# Minibinder substitutions against an antibiotic biosynthesis monooxygenase from Pseudonocardiaceae

Target sequence: MPHSFGQVQELLKATPCVALERMLLTVTDDKGGTAVVFVAWIEFADRAAAREFKRVEDIHGTGDITPLSGSLLQVRDVPFTALNYDSDLVDGVTVVIAEAENVAGGFTAEYLDDIAAVAVRTPRP

Starting binder sequence: RRLDDPPRLTWARPGPYQRLRPDRGRVEPIPPASAARVLQAAAELFAERYGLEARFDPRTGSWIVGEPQ

A model of the two together, with the target as the first chain:
């Protein structure tokens, strides 16, 4: 089963990653709002491969790493649109991406951006 | 993009997680302790960003980010 799609998938076929970790979290506020946060860590063999992956991934519409299903968190699956997205390059060879999306509404785009910005800084599991 | 009055947030317990090694084509679960460290870090970083406090709620298995007690 592919773990990616689009131009991102084609890039990973040409330049395979060394490892991929994916994690899904939820965030709730005191007003009943719920967001899901998808985080992925993608390790490459060298810095050039990691930088090229990040460049392509950061371009909207090129594809993405496939998010995990939210069923284990007892939330419905939502389409991740990459509108509230962040990424980083860590340890020279690992790209981190984070995306946040409303499940139950209530989070502003600004708040979702902040959630993604925090999540992208979390340590690799 | 700063929030003037951020709401109290709860970072829920670790969700589904996986590790893939492409040369083996297999998916391995991330250990629960590793997933818990990610959740804790997320809550602590969010708290630091807004000058708030992160605390663990053992009743729910979640981290709560809110005003200091």
């Amino acid at each position: 089963m592919p773990h990616s799609f689009g131009q991102v998938q084609e890039l990973l076929k040409a330049t395979p990653c060394v490892a991929l970790e994916r994690m899904l979290l939820t965030v709730t506020d005191d007003k009943g709002g719920t967001a899901v946060v998808f985080v992925a860590w993608i390790e490459f063999a060298d810095r050039a491969a990691a930088r090229e992956f990040k460049r392509v991934e950061d371009i909207h519409g090129t594809g993405d790493i496939t998010p995990l299903s939210g069923s284990l968190l007892q939330v419905r699956d939502v389409p991740f649109t990459a509108l509230n997205y962040d990424s980083d390059l860590v340890d020279g060879v690992t790209v981190v991406i984070a995306e946040a999306e409303n499940v139950a509404g209530g989070f502003t785009a600004e708040y979702l951006d902040d959630i993604a910005a925090v999540a992208v800084r979390t340590p690799r599991p | 993009r700063r929030l003037d009055d951020p709401p109290r947030l709860t970072w829920a317990r670790p969700g589904p997680y996986q590790r893939l090694r492409p040369d083996r084509g297999r998916v391995e679960p991330i250990p629960p302790a590793s997933a818990a460290r990610v959740l804790q870090a997320a809550a602590e970083l969010f708290a630091e960003r807004y000058g708030l406090e992160a605390r663990f709620d053992p009743r729910t298995g979640s981290w709560i980010v809110g005003e200091p007690q």

All structures and binding outcomes here are computed predictions, not laboratory measurements.

## The binder's helix and connecting loops

Problem: How does p.Ile30Arg/p.Tyr50Phe in the starting binder affect the thermodynamic favourability of binding?

Solution: It is predicted to fall, so the start remains the working design. Binder position 30 loses its packing against target Glu21 and Pro125, and Phe50 lacks the hydroxyl that hydrogen-bonds to target Asp114. Either loss could be responsible.

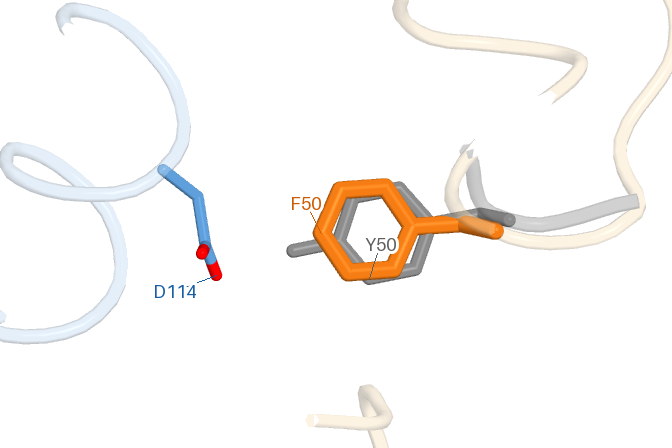
p.Tyr50Phe beside target Asp114, with the old side chain gray, the new one orange and the target blue. Dashes in these pictures mark polar contacts in a single prediction; the discussion ignores those that don't recur across predictions.

Problem: Is binding worse or better with p.Tyr17Gln?

Solution: Better, by prediction, and this becomes the working design. Both side chains touch target Met23, but binder Arg13 gains contact with target Met23 and Leu25, and binder Pro14 with target Leu24. The slimmer glutamine may let its loop settle closer.

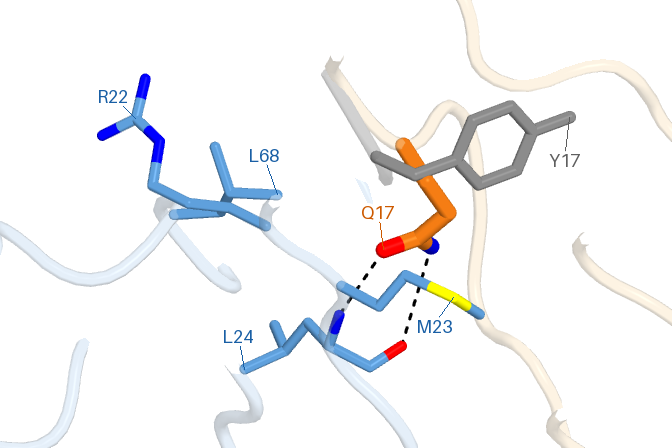
p.Tyr17Gln with target Arg22, Met23, Leu24 and Leu68.

Problem: Would you expect p.Gln17Phe/p.Leu20Arg/p.Arg37Lys to destabilise the complex?

Solution: Yes, destabilisation is predicted. Binder Phe17 adds contact with target Pro125, and binder Arg20 hydrogen-bonds to target His3 but stops packing against target Leu20. Binder Lys37 stays peripheral, while Arg13 loses its contacts. The ring at 17 may contribute, though its effect is not isolated.

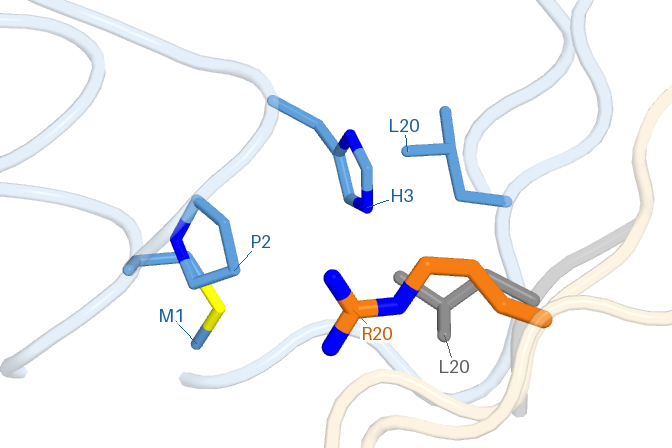
p.Leu20Arg with target Met1, Pro2, His3 and Leu20.

Problem: In your view, is p.Arg21Asn/p.Ala41Glu/p.Phe46Leu a gain or a loss for binding?

Solution: Seemingly neither; the prediction is a wash. The binder gives up Arg21's salt bridge to target Glu21 and Phe46's contact with target Tyr111, while Glu41 keeps alanine's partners. New helix contacts with target Leu25 and Val118 may compensate.

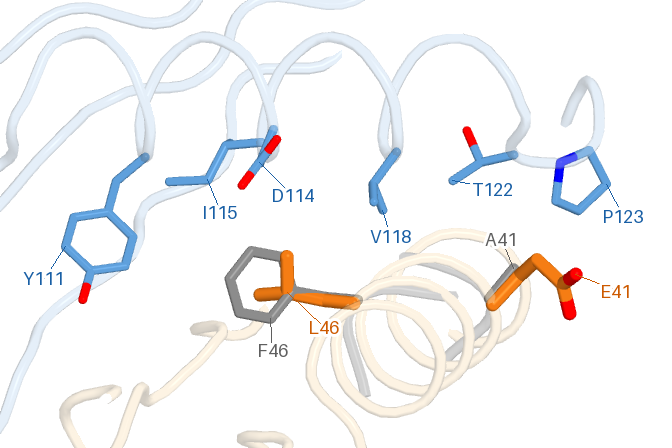
p.Ala41Glu/p.Phe46Leu with target Tyr111, Val118, Thr122 and Pro123.

## The binder's strands and the loop between them

Problem: Is p.Gly15Glu/p.Arg37Asn likely to harm binding?

Solution: No, it is predicted to be neutral. Binder Glu15 reaches target Leu72, while Asn37, like arginine, only grazes target Pro123. Both positions seem to lie at the interface's rim.

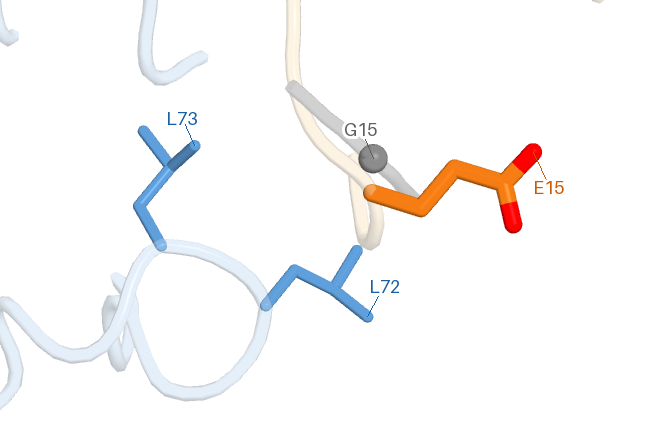
p.Gly15Glu with target Leu72 and Leu73.

Problem: If we introduce p.Arg21Leu, should we expect the binder to improve?

Solution: No, expect no meaningful change. Leucine keeps this strand position against target Ala19. It removes both an attraction to target Glu21 and a repulsion from target Arg124, which may cancel.

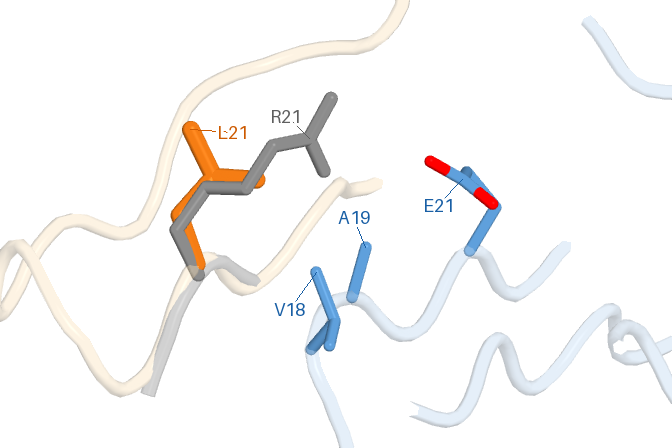
p.Arg21Leu with target Val18, Ala19 and Glu21.

Problem: How does p.Leu3Val/p.Trp11Phe/p.Pro14Leu affect the favourability of binding?

Solution: It is predicted to rise, and all three substitutions enter the working design. Unlike proline, binder Leu14 has a backbone NH to donate; it gains a backbone hydrogen bond with target Leu24 and reaches target Val36. Binder Phe11 keeps only target Val27 among tryptophan's partners, and binder Val3 makes no lasting contact. Leu14 is a plausible contributor, but is not tested alone.

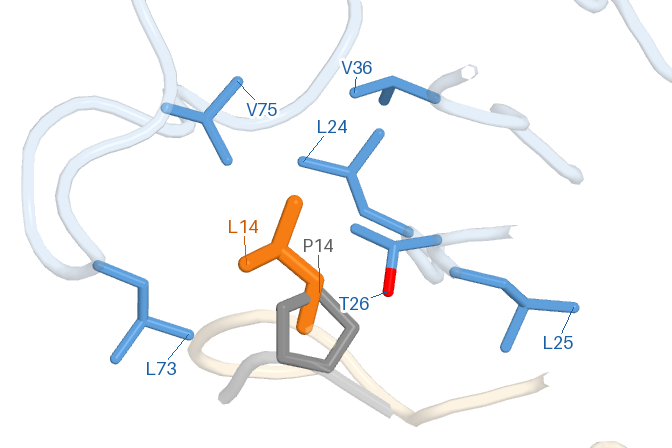
p.Pro14Leu with target Leu24, Leu25, Thr26, Val36 and Leu73.

## The face of the binder's helix

Problem: Is binding worse or better with p.Val38Tyr?

Solution: Worse, as modelled. Tyrosine keeps valine's contacts with target Met23, Trp41, Thr122 and Pro125 and hydrogen-bonds to the backbone of target Ala119. However, binder Arg13, Arg19 and Ile30 lose contacts, suggesting that the bulky ring disturbs the surrounding fit.

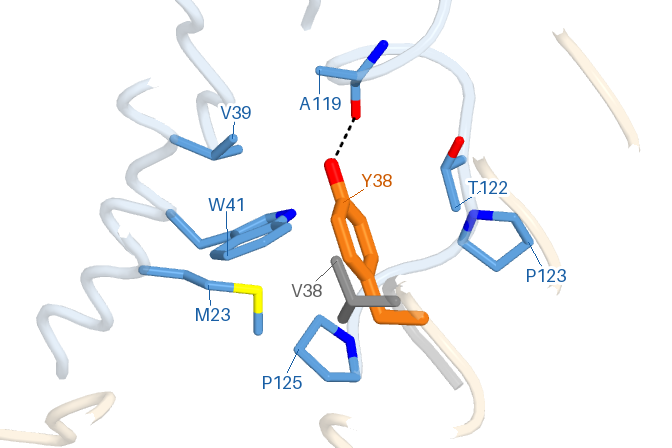
p.Val38Tyr with target Met23, Trp41, Ala119, Thr122 and Pro125.

Problem: Would you expect p.Thr10Ser/p.Arg49Tyr to destabilise the complex?

Solution: Yes, severe destabilisation is predicted. Binder Ser10 preserves the backbone pairing with target Thr28. Binder Tyr49 touches target Val118 but replaces the salt bridge to target Asp114 with a hydrogen bond. Losing the charge pair may be costly, although serine could also weaken the strand.

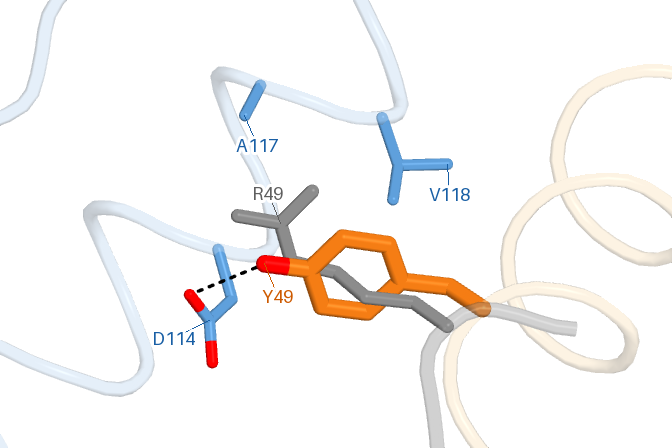
p.Arg49Tyr with target Asp114, Ala117 and Val118.

Problem: Would you call p.Ala35Asn a gain or a loss for binding?

Solution: A large predicted loss. Binder Ala35 rests against target Met23, whereas asparagine finds no stable partner, and binder Leu14, Ile30 and Val38 also lose contacts. A larger, polar group probably fits poorly against this nonpolar patch.

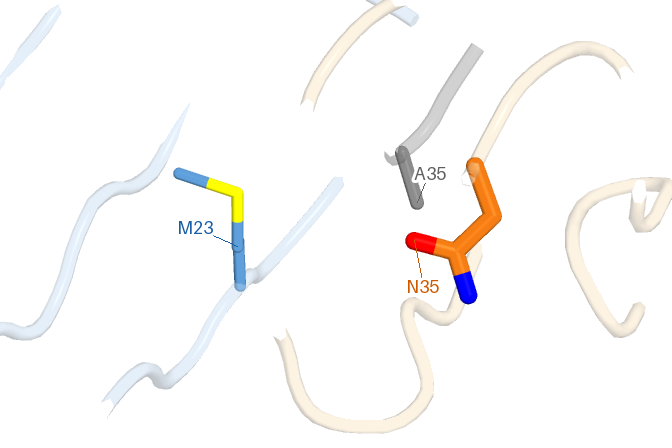
p.Ala35Asn with target Met23.

Problem: Is p.Gly15Met/p.Ser34Asn likely to harm binding?

Solution: Yes, harm is predicted. Binder Met15 finds no lasting partner, and Asn34 only brushes target Pro125, against which serine sits closely. Position 34 may need a small residue, though either substitution could be responsible.

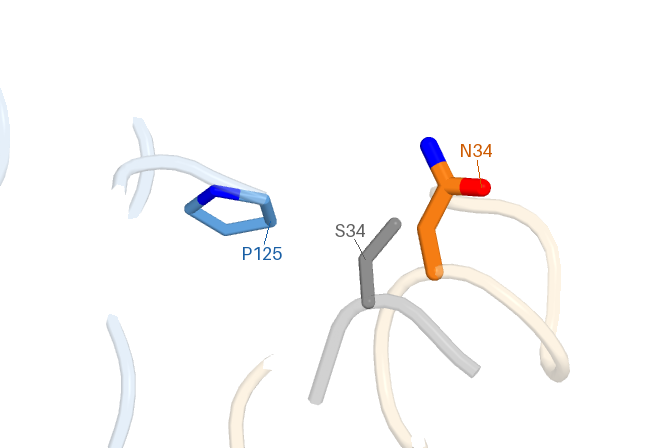
p.Ser34Asn with target Pro125.

## Side-chain packing along the strands and helix

Problem: If we introduce p.Leu14Met/p.Leu20Met, should the binder improve?

Solution: No, expect little change. Both methionines exchange or shed some packing partners but keep the backbone hydrogen bonds to target Leu24 and Leu20, which may matter more than exact side-chain shape.

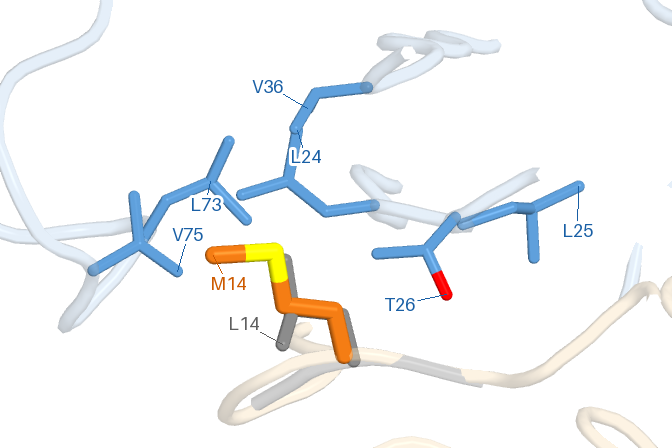
p.Leu14Met with target Leu24, Leu25, Thr26 and Val36.

Problem: How does p.Val38Met affect the favourability of binding?

Solution: It is predicted to drop sharply. Binder Met38 gains target Leu25 and loses target Pro125, an exchange that hardly explains so large a decline. Together with the tyrosine result, it suggests a space suited to compact valine.

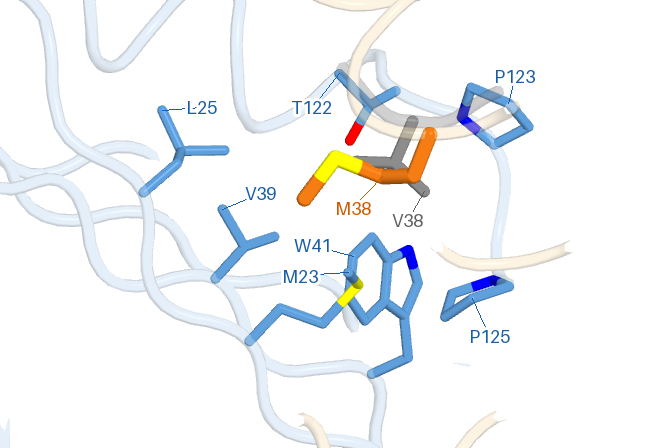
p.Val38Met with target Met23, Leu25, Trp41, Thr122 and Pro125.

Problem: Is binding worse or better with p.Leu20Phe?

Solution: Neither; predicted binding is about the same. The ring trades packing against target Leu20 for target Met1 and Pro2, while the backbone pairing persists. This position appears to accept various hydrophobic residues.

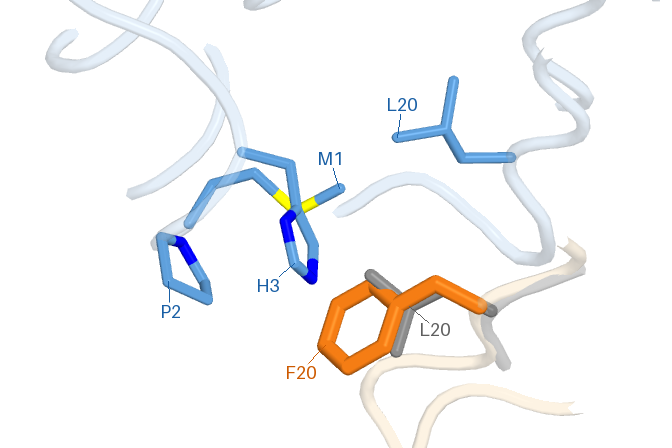
p.Leu20Phe with target Met1, Pro2, His3 and Leu20.

Problem: Would you expect p.Leu45Trp/p.Arg49His to destabilise the complex?

Solution: Yes, lower stability is expected. Binder Trp45 keeps leucine's contacts with target Val118 and Arg121, while binder His49 offers target Asp114 a hydrogen bond instead of a salt bridge. Histidine is mostly neutral, again hinting that charge matters, though tryptophan's bulk may contribute.

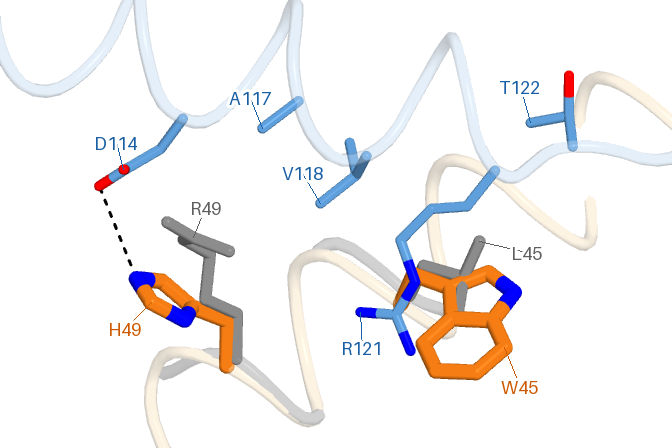
p.Leu45Trp/p.Arg49His with target Asp114, Val118 and Arg121.

## Pairing with the target's strand

Problem: In your view, is p.Gln17Tyr a gain or a loss for binding?

Solution: A large loss is predicted. The restored tyrosine leaves target Met23 for target Glu21 and Pro125. The binder shifts, and its Ala12 loses backbone pairing with target Thr26, which a new hydrogen bond to target Glu21 apparently cannot offset.

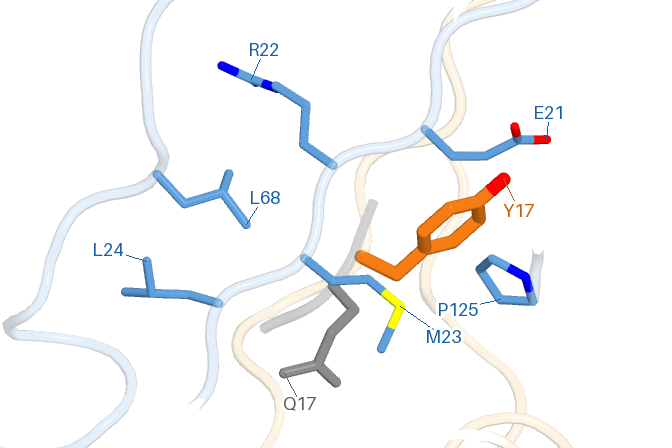
p.Gln17Tyr with target Glu21, Met23 and Pro125.

Problem: Is p.Phe11Tyr/p.Gln18Pro likely to harm binding?

Solution: Yes, serious harm is predicted. Binder Pro18 loses glutamine's backbone and side-chain hydrogen bonds to target Arg22, binder Tyr11 only skims target Val27, and the binder moves. Lacking a backbone NH, proline plausibly interrupts strand pairing, but the two substitutions are not separated.

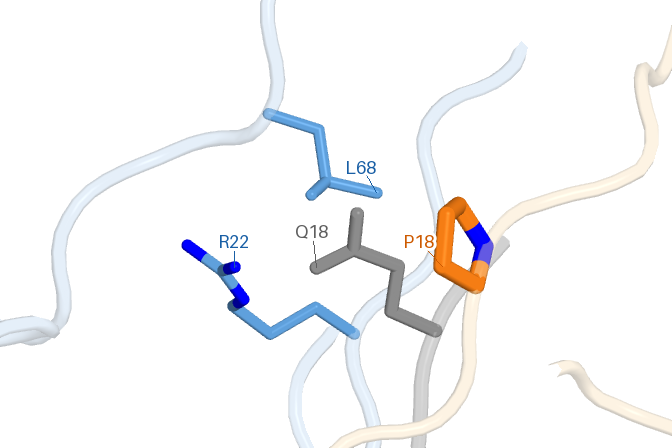
p.Gln18Pro with target Arg22 and Leu68.

Problem: If we introduce p.Arg19Trp/p.Leu20Tyr/p.Ser34Leu, should we expect improvement?

Solution: No, expect a steep decline. The binder changes position, losing Arg19's salt bridge to target Glu21, the backbone bond to target Leu20 and Ser34's packing against target Pro125. Any of these losses could contribute.

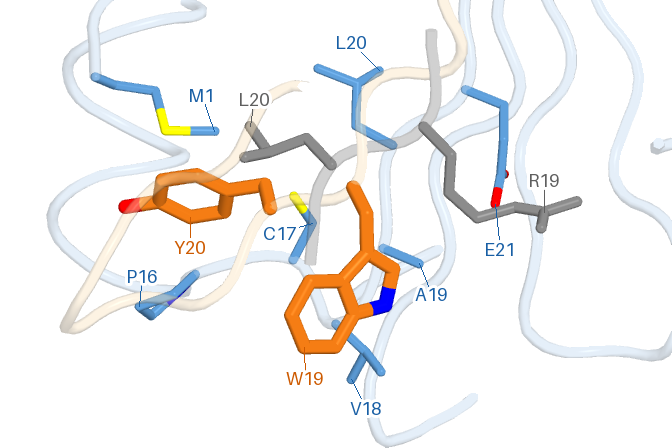
p.Arg19Trp/p.Leu20Tyr with target Met1, Leu20 and Glu21.

Problem: How does p.Val3Leu/p.Arg13Leu affect the favourability of binding?

Solution: It is predicted to rise, and both substitutions join the working design. Binder position 3 still makes no lasting contact. Binder Leu13 only grazes target Met23, Leu24 and Leu25, whereas arginine packs against Met23; binder Phe46 gains target Tyr111. An uncharged residue may suit this nonpolar stretch, but the contacts do not clearly explain the gain.

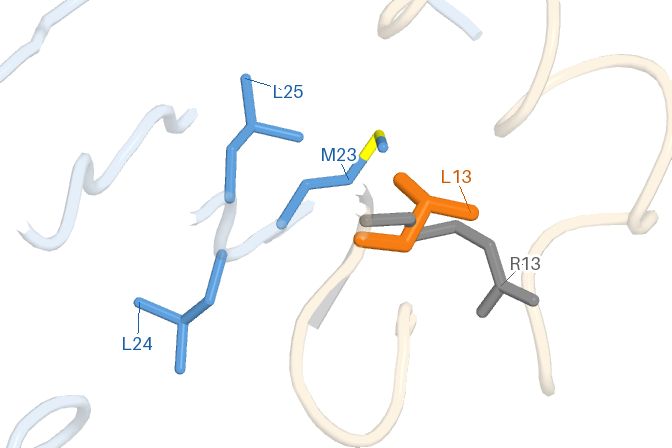
p.Arg13Leu with target Met23, Leu24 and Leu25.

## The whole interface

The best design carries p.Trp11Phe/p.Arg13Leu/p.Pro14Leu/p.Tyr17Gln, with position 3 back to leucine. It is predicted to bind far better than the start, through a confidently modelled interface.

Final sequence: RRLDDPPRLTFALLGPQQRLRPDRGRVEPIPPASAARVLQAAAELFAERYGLEARFDPRTGSWIVGEPQ

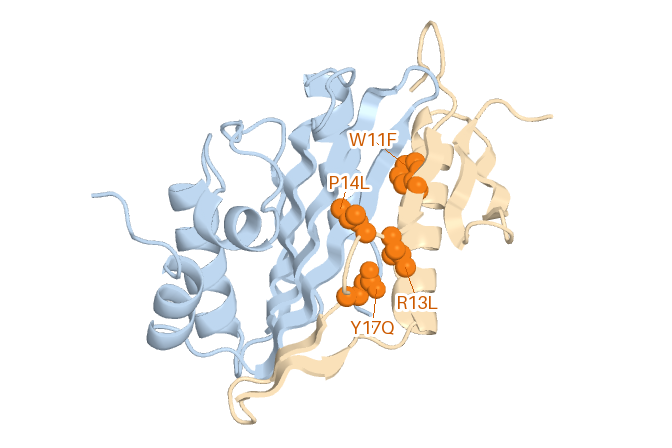
The final complex, with the target pale blue, the binder pale orange and side chains that differ from the start as orange spheres.

The predictions favour a binder that pairs its backbone along target Leu20 to Asp30, using binder positions 8, 10, 12, 14, 18 and 20. Leucine or methionine suits position 14, and either of these or phenylalanine suits 20. Glutamine is preferred to tyrosine at 17, and the best design is nonpolar at 11 and 13.

On the binder's helix, they favour small residues at 34 and 35 and compact valine at 38, facing the region around target Met23 and Pro125. Hydrophobic binder Leu45 and Phe46 cover target Val118. Binder Arg19 and Arg49 supply positive partners for target Glu21 and Asp114, and binder Tyr50 hydrogen-bonds to the latter.

Binder positions 21 and 37 appear tolerant. The predictions argue against rings at 17, larger side chains at 35 or 38 and, on the evidence of combined substitutions, proline at 18 or loss of charge at 19 or 49.